# A helical minibinder against EspC

The starting design is an 86-residue minibinder that lays its second and third helices along the helices of its target, the excreted virulence factor EspC from Haloechinothrix.

Target sequence: MSEGFFAEADRIAARSGDFEVYAERTRAIARSLESRLRATGAAWGSDEIGTRFAAAHVERADRAFERIAWLEHELREVGTRFADAAAGYRSVERDARDRIDDVSGRLEG

Starting design: MSREAFEAARRAFERLRRRLSSNPSPEELLDLLEEVLEIGESGYERAVADDFDPDVIAALIGGQLAFLDAALDALEEIVEEEADDE

The two are predicted to dock like this:
């Protein structure tokens, strides 16, 4: 396997930031869903027909809310993995940069 | 009674379906999730206010939840792909 440490560090760090943003947006979506359900909740089932429709769709909406909460957790976990990997790549990149500077200094005198 | 709002919601869902099929980024999938929730809730409230047929209201809500499930499936696949070690 090729090890492109220098190019990977920047790409991985960008991906870590992306996934942190995705996790925060997912959390905001969950809060928005909850807020809107509270604002419109009673309107779903005030009579018998509405009660049947609300019951069928509230259950599916609740499943979606649970899935969204789970996805927030997973997105944050991926972001943490990328942050840890980026830190490792930066350490290797710094060591390689120091070697290049050392060689360049000897050549230029 | 105007059917413009119902047809606008249908067109919006069709546009969302097309975007879902275009290999969307995670950011775009989150945009889709927000849009589906907004369209569905607005469509439901409006359909009730305009005295739409209950079957039409059920179809709007069902369509919204189906797109939500599909968008969540796609995002979950992206998360699982990023978690794989290749």
């Amino acid at each position: 396997m090729s090890e492109g440490f220098f190019a990977e560090a920047d790409r991985i760090a960008a991906r870590s930031g992306d996934f942190e943003v995705y996790a925060e947006r997912t959390r905001a979506i969950a809060r928005s869903l909850e807020s809107r359900l509270r604002a419109t909740g009673a309107a779903w089932g005030s009579d018998e027909i509405g009660t049947r429709f609300a019951a069928a769709h509230v259950e599916r909406a609740d499943r979606a809310f649970e899935r969204i909460a789970w996805l927030e957790h997973e997105l944050r976990e991926v972001g943490t993995r990328f942050a840890d990997a980026a830190a490792g790549y930066r350490s290797v990149e710094r060591d390689a940069r120091d070697r290049i500077d050392d060689v360049s200094g000897r050549l230029e005198g | 009674m105007s059917r413009e709002a119902f047809e606008a919601a249908r067109r919006a869902f069709e546009r969302l379906r097309r975007r879902l099929s275009s290999n969307p980024s995670p950011e775009e999938l989150l945009d889709l999730l927000e849009e589906v929730l907004e369209i569905g809730e607005s469509g439901y409230e409006r359909a009730v206010a305009d005295d739409f047929d209950p079957d039409v209201i059920a179809a709007l809500i069902g369509g919204q939840l189906a797109f939500l499930d599909a968008a969540l499936d796609a995002l979950e696949e992206i998360v699982e792909e990023e978690a794989d070690d290749e």

On binder helix 2, P26, L30 and L37 cover a strip formed by target Y22, R25, I29 and L33, while nearby acidic side chains pair with target R25 and R36. On helix 3, I61, L65, L72 and V79 follow the target from W44 and H57 to L75, and D69, D73 and E76 surround target R67. Every structure here, like every gain, loss or tie in binding, is computed rather than measured.

Substitutions always refer to the binder. Each mutant is made from, and compared with, the current lead, the best design up to that point.

## Helix 3 and its neighbors

The binder bearing L72E is predicted to hold the target far less well than the starting design. The leucine sits among target A64, R67, I68 and L71, whereas the mutant cannot be placed reliably. Burying a carboxylate in this largely nonpolar patch probably costs too much in lost hydration.

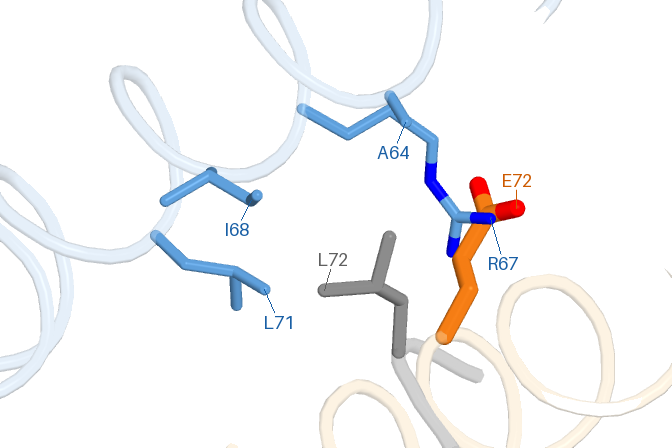
L72E overlaid on the earlier pose beside target A64, R67, I68 and L71, with the old side chain gray, the new one orange and target residues blue. These views use one predicted model apiece and draw its polar contacts as dashes; only those that persist from model to model count as bonds in the text.

The computed effect of G62A is to leave binding about as it is. Glycine and alanine alike only graze target H57 and R60, so the added methyl seems to have little to do. The substitution is not kept.

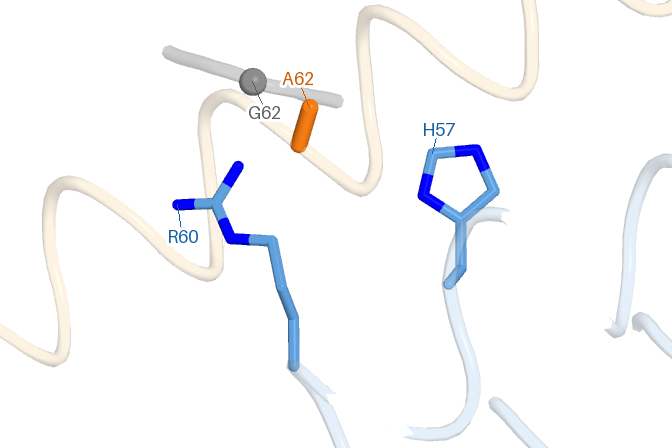
G62A near target H57 and R60.

Under L33N/Y44E/D73G/E82D, predicted affinity falls sharply, and no dependable binding mode emerges. In the lead, binder L33 and Y44 hardly reach the target, D73 pairs with target R67, and E82 pairs with target R15 while resting on F19. Glycine at 73 removes a charge and may destabilize the helix, but its share cannot be separated from the others.

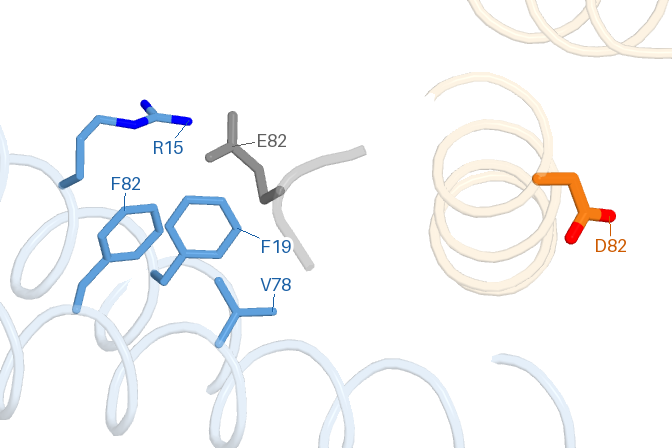
E82D overlaid on the earlier pose, with target R15, F19, V78 and F82.

Modeling suggests that V79F greatly loosens binding. The valine fits against target E74 and L75, and the phenylalanine mutant has no convincing fit. A plausible reading is that the helices lie too close here to admit an aromatic ring.

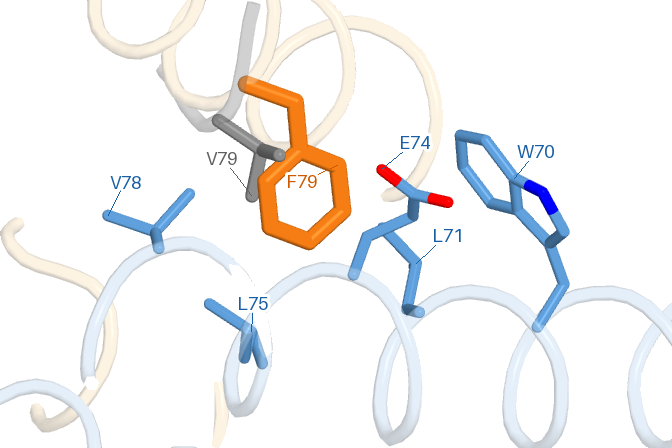
V79F overlaid on the earlier pose, with target W70, L71, E74, L75 and V78.

## Around target Y22 and H57

Variant P26W/Y44M is predicted to be a severely compromised binder, with no well-defined position on the target. In the lead, P26 lies against target Y22 at the start of helix 2, while Y44 only brushes target A43. Replacing the compact proline with a bulky indole is a likely cause, though the methionine may contribute.

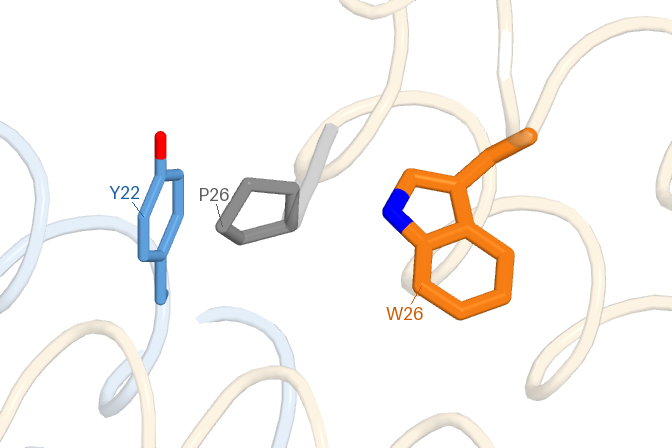
P26W overlaid on the earlier pose beside target Y22.

The binder bearing L65Y is expected to grip the target better than the current lead. Tyrosine keeps the leucine's contacts from helix 3 to target H57, R60 and A61 and extends them to A64. Elsewhere, binder E82 gains contact with target V78, and binder D69 loses its salt bridge to target R60. A broad ring with a polar tip appears to suit this mixture of small alanines and polar side chains. This mutant becomes the current lead.

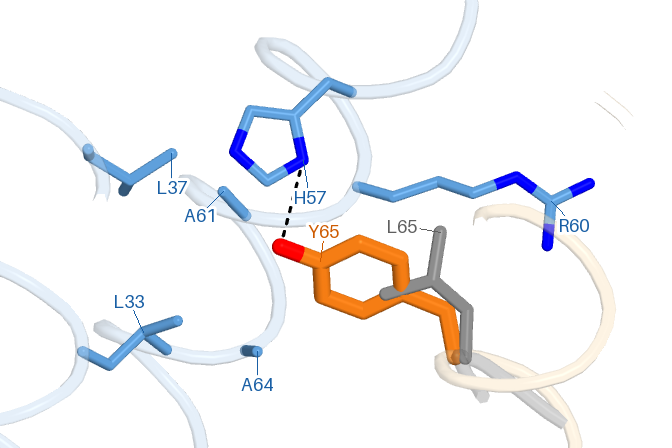
L65Y among target L33, L37, H57, R60, A61 and A64.

What P26I does to predicted binding is weaken it greatly. The lead's proline meets target Y22, but the isoleucine mutant has no trustworthy placement. As this substitution stands alone, hydrophobicity seems insufficient here. Proline may matter for the way its ring lies against an aromatic face, or for how it starts the helix.

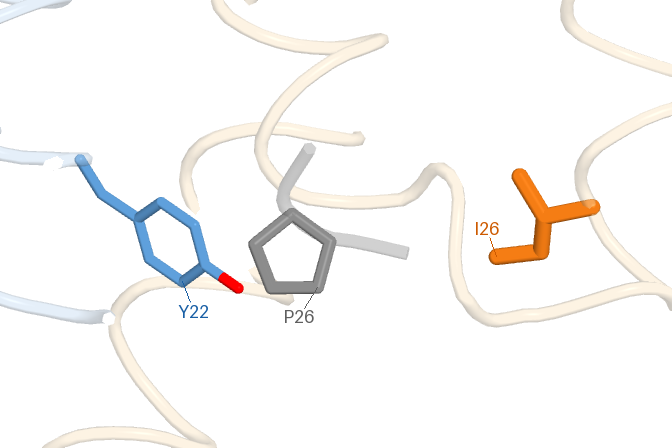
P26I overlaid on the earlier pose beside target Y22.

## Target R36 and the ends of helix 3

Under L37G/E38L/E41Y/A83D, computed affinity goes down. On helix 2, binder L37 gives up a backbone hydrogen bond to target R36, and the glycine scarcely reaches target L33. The new L38 leans on target R36, while Y41 trades the glutamate's salt bridge for wider packing across target L33, R36 and L37. On helix 3, D83 pairs with target R81 but approaches the like charge of E74. That repulsion and a glycine within a helix may outweigh the new contacts.

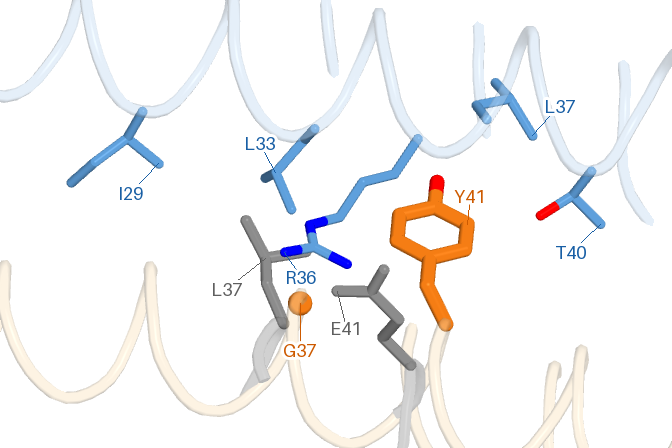
E41Y and L37G with target I29, L33, R36, L37 and T40.

The modeled complex suggests that V48A/A58E/E82A/E86Q tightens binding. Binder positions 58 and 86, which have no stable contact in the lead, now engage: E58 forms a salt bridge with target R52, and Q86, in the tail, lies against target R81 and F82. Binder A82 gives up the glutamate's contacts with target R15 and V78, but keeps F19 and adds F82. Binder A48 only skims target A43. Better contact at both ends of helix 3 may explain the gain, although no substitution is isolated. All four join L65Y in the current lead.

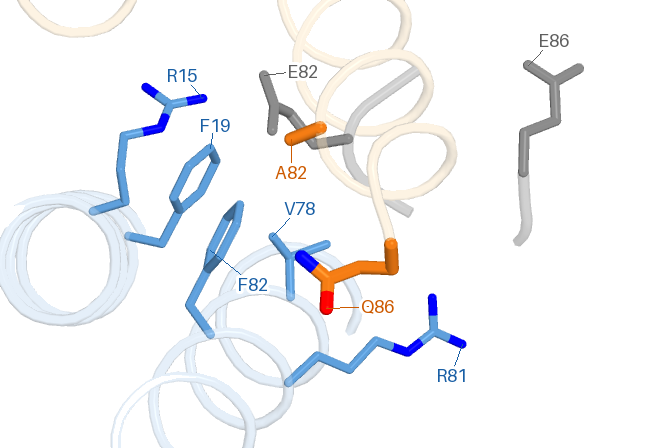
E82A and E86Q with target R15, F19, V78, R81 and F82.

## Along helix 2 and across to helix 3

Variant E41T/Y44L is computed to be a weaker binder, and it sits differently. In the lead, E41 rests on target R36, and Y44 now lies against target H57. In the mutant, T41 meets target Y22 and R25, and L44 makes only glancing contact with target I29 and L71. Losing the aromatic contact may let the binder shift, but this pair alone cannot establish that.

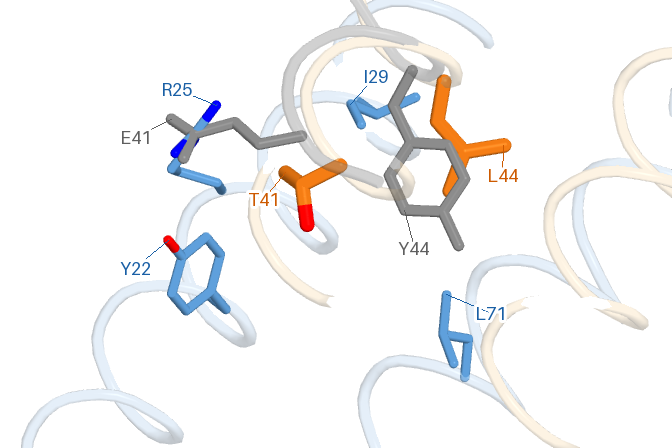
E41T and Y44L with target Y22, R25, I29 and L71, the earlier binder overlaid on the new pose.

The binder bearing P26I/L33M is predicted to stick far worse than the current lead. Binder P26 and L33 normally touch target Y22 and I29, respectively, and the mutant's placement is uncertain. Since P26I alone behaves similarly, losing the proline could account for the whole result.

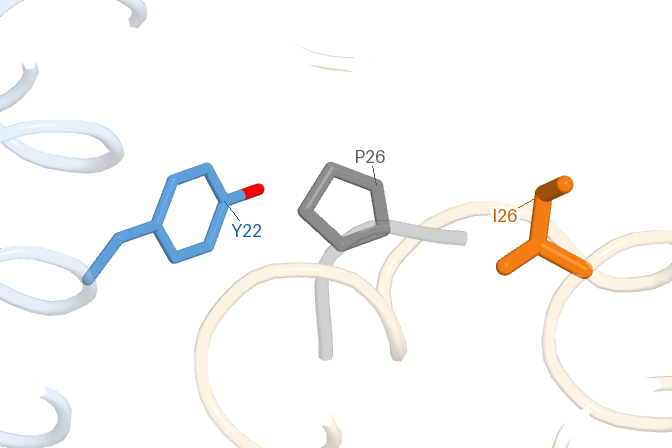
P26I from the double mutant, overlaid on the earlier pose beside target Y22.

The expected effect of L30Q/A83I is to weaken binding greatly. Binder L30 nestles among target Y22, R25, T26 and I29. Glutamine still packs against R25 and I29, but meets T26 and the Y22 backbone through hydrogen bonds. Binder I83 settles on target V78, which the alanine only grazes, while binder F52 gains target W44 and binder A82 loses target F82. Hydrogen bonds may repay less than a buried leucine does, though A83I could share the blame.

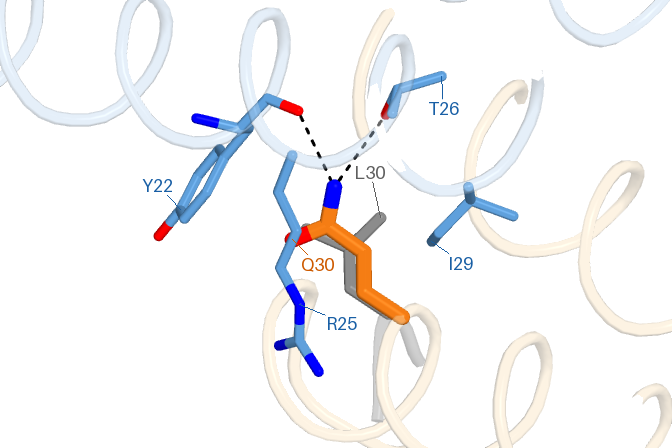
L30Q among target Y22, R25, T26 and I29.

Under L37I/Y65M, modeled affinity drops steeply, leaving no reliable complex. In the lead, binder L37 contacts target L33 and R36, and Y65 now adds a hydrogen bond with target H57 to its packing. Methionine has neither ring nor hydroxyl, and isoleucine branches closer to the backbone than leucine, so either could spoil the fit.

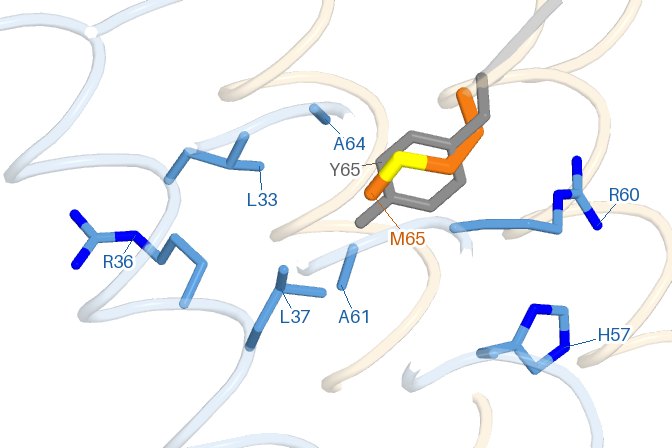
Y65M with target L33, R36, L37, H57, R60, A61 and A64.

The modeled complex suggests that E27I leaves binding essentially unchanged. Isoleucine loses the glutamate's hydrogen bond to target Y22 but still rests on that residue, so the bond appears dispensable. Binder E58 and I61 also lose their links to target R52 and H57, and the contacts do not explain why this costs so little. The lead keeps E27.

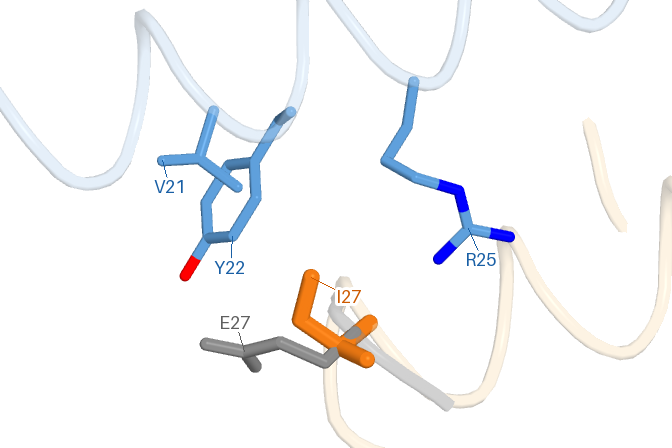
E27I beside target V21, Y22 and R25.

Variant L33M/E41T is predicted to be an improved binder. Binder M33 touches target I29 as the leucine does, while T41 replaces the glutamate's packing against target R36 with a hydrogen bond. Binder L37 also gains packing against R36, and binder A82 loses target F82. A better fit around the arginine may be responsible, but neither substitution is tested alone. Both enter the current lead, which suggests that their earlier partners, P26I and Y44L, drive the losses in those pairs.

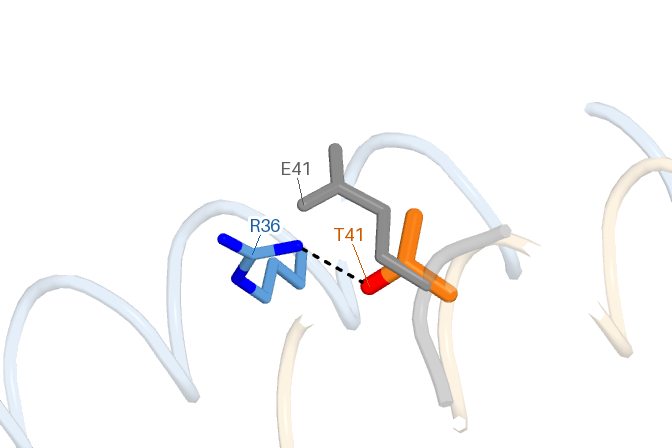
E41T beside target R36.

The binder bearing I57N is expected to hold the target about as well as the current lead. Isoleucine, early in helix 3, lies against target F53, whereas asparagine only brushes target W44 and F53. Binder E58 meanwhile switches its salt bridge from target R52 to R60. This end of the interface seems adaptable, and the substitution is not kept.

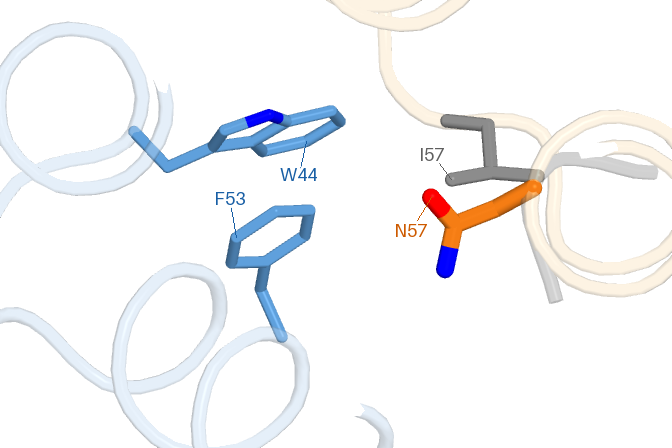
I57N near target W44 and F53.

## The whole interface

The best design carries L33M/E41T/V48A/A58E/L65Y/E82A/E86Q. It is predicted to bind far better than the starting design, with a confidently modeled interface.

Final design: MSREAFEAARRAFERLRRRLSSNPSPEELLDLMEEVLEIGTSGYERAAADDFDPDVIEALIGGQYAFLDAALDALEEIVEEAADDQ

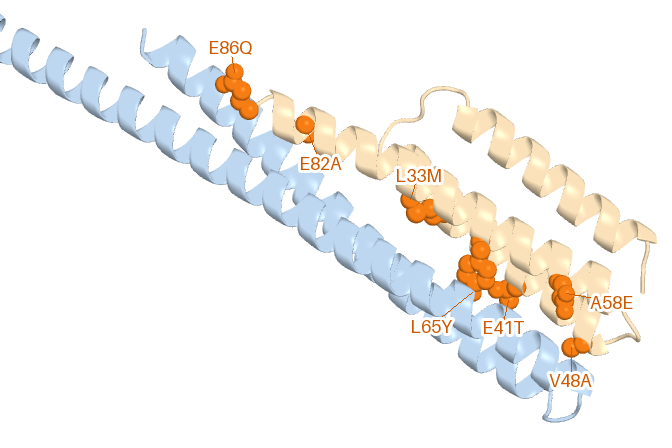
The final complex, with the target pale blue, the binder pale orange and side chains that differ from the start as orange spheres.

The predictions favor two helices with a closely fitted, mostly nonpolar center. Single substitutions support binder proline 26 against target Y22, tyrosine 65 spanning target H57 to A64, leucine 72 against target I68 and L71, and a compact valine 79 by target L75. Combined substitutions give less direct support to binder leucines 30 and 37 and tyrosine 44.

Around this center, the favored design meets target R25, R36, R52 and R67 with acidic side chains, adds a hydrogen bond from threonine 41 to target R36, and sets a small alanine 82 against target F19. Binder positions 27 and 57 each tolerate a change in polarity. The predictions disfavor an acid at 72, an aromatic ring at 79 and replacement of proline 26, and, more tentatively, a polar residue at 30 or new glycines within the contacting helices.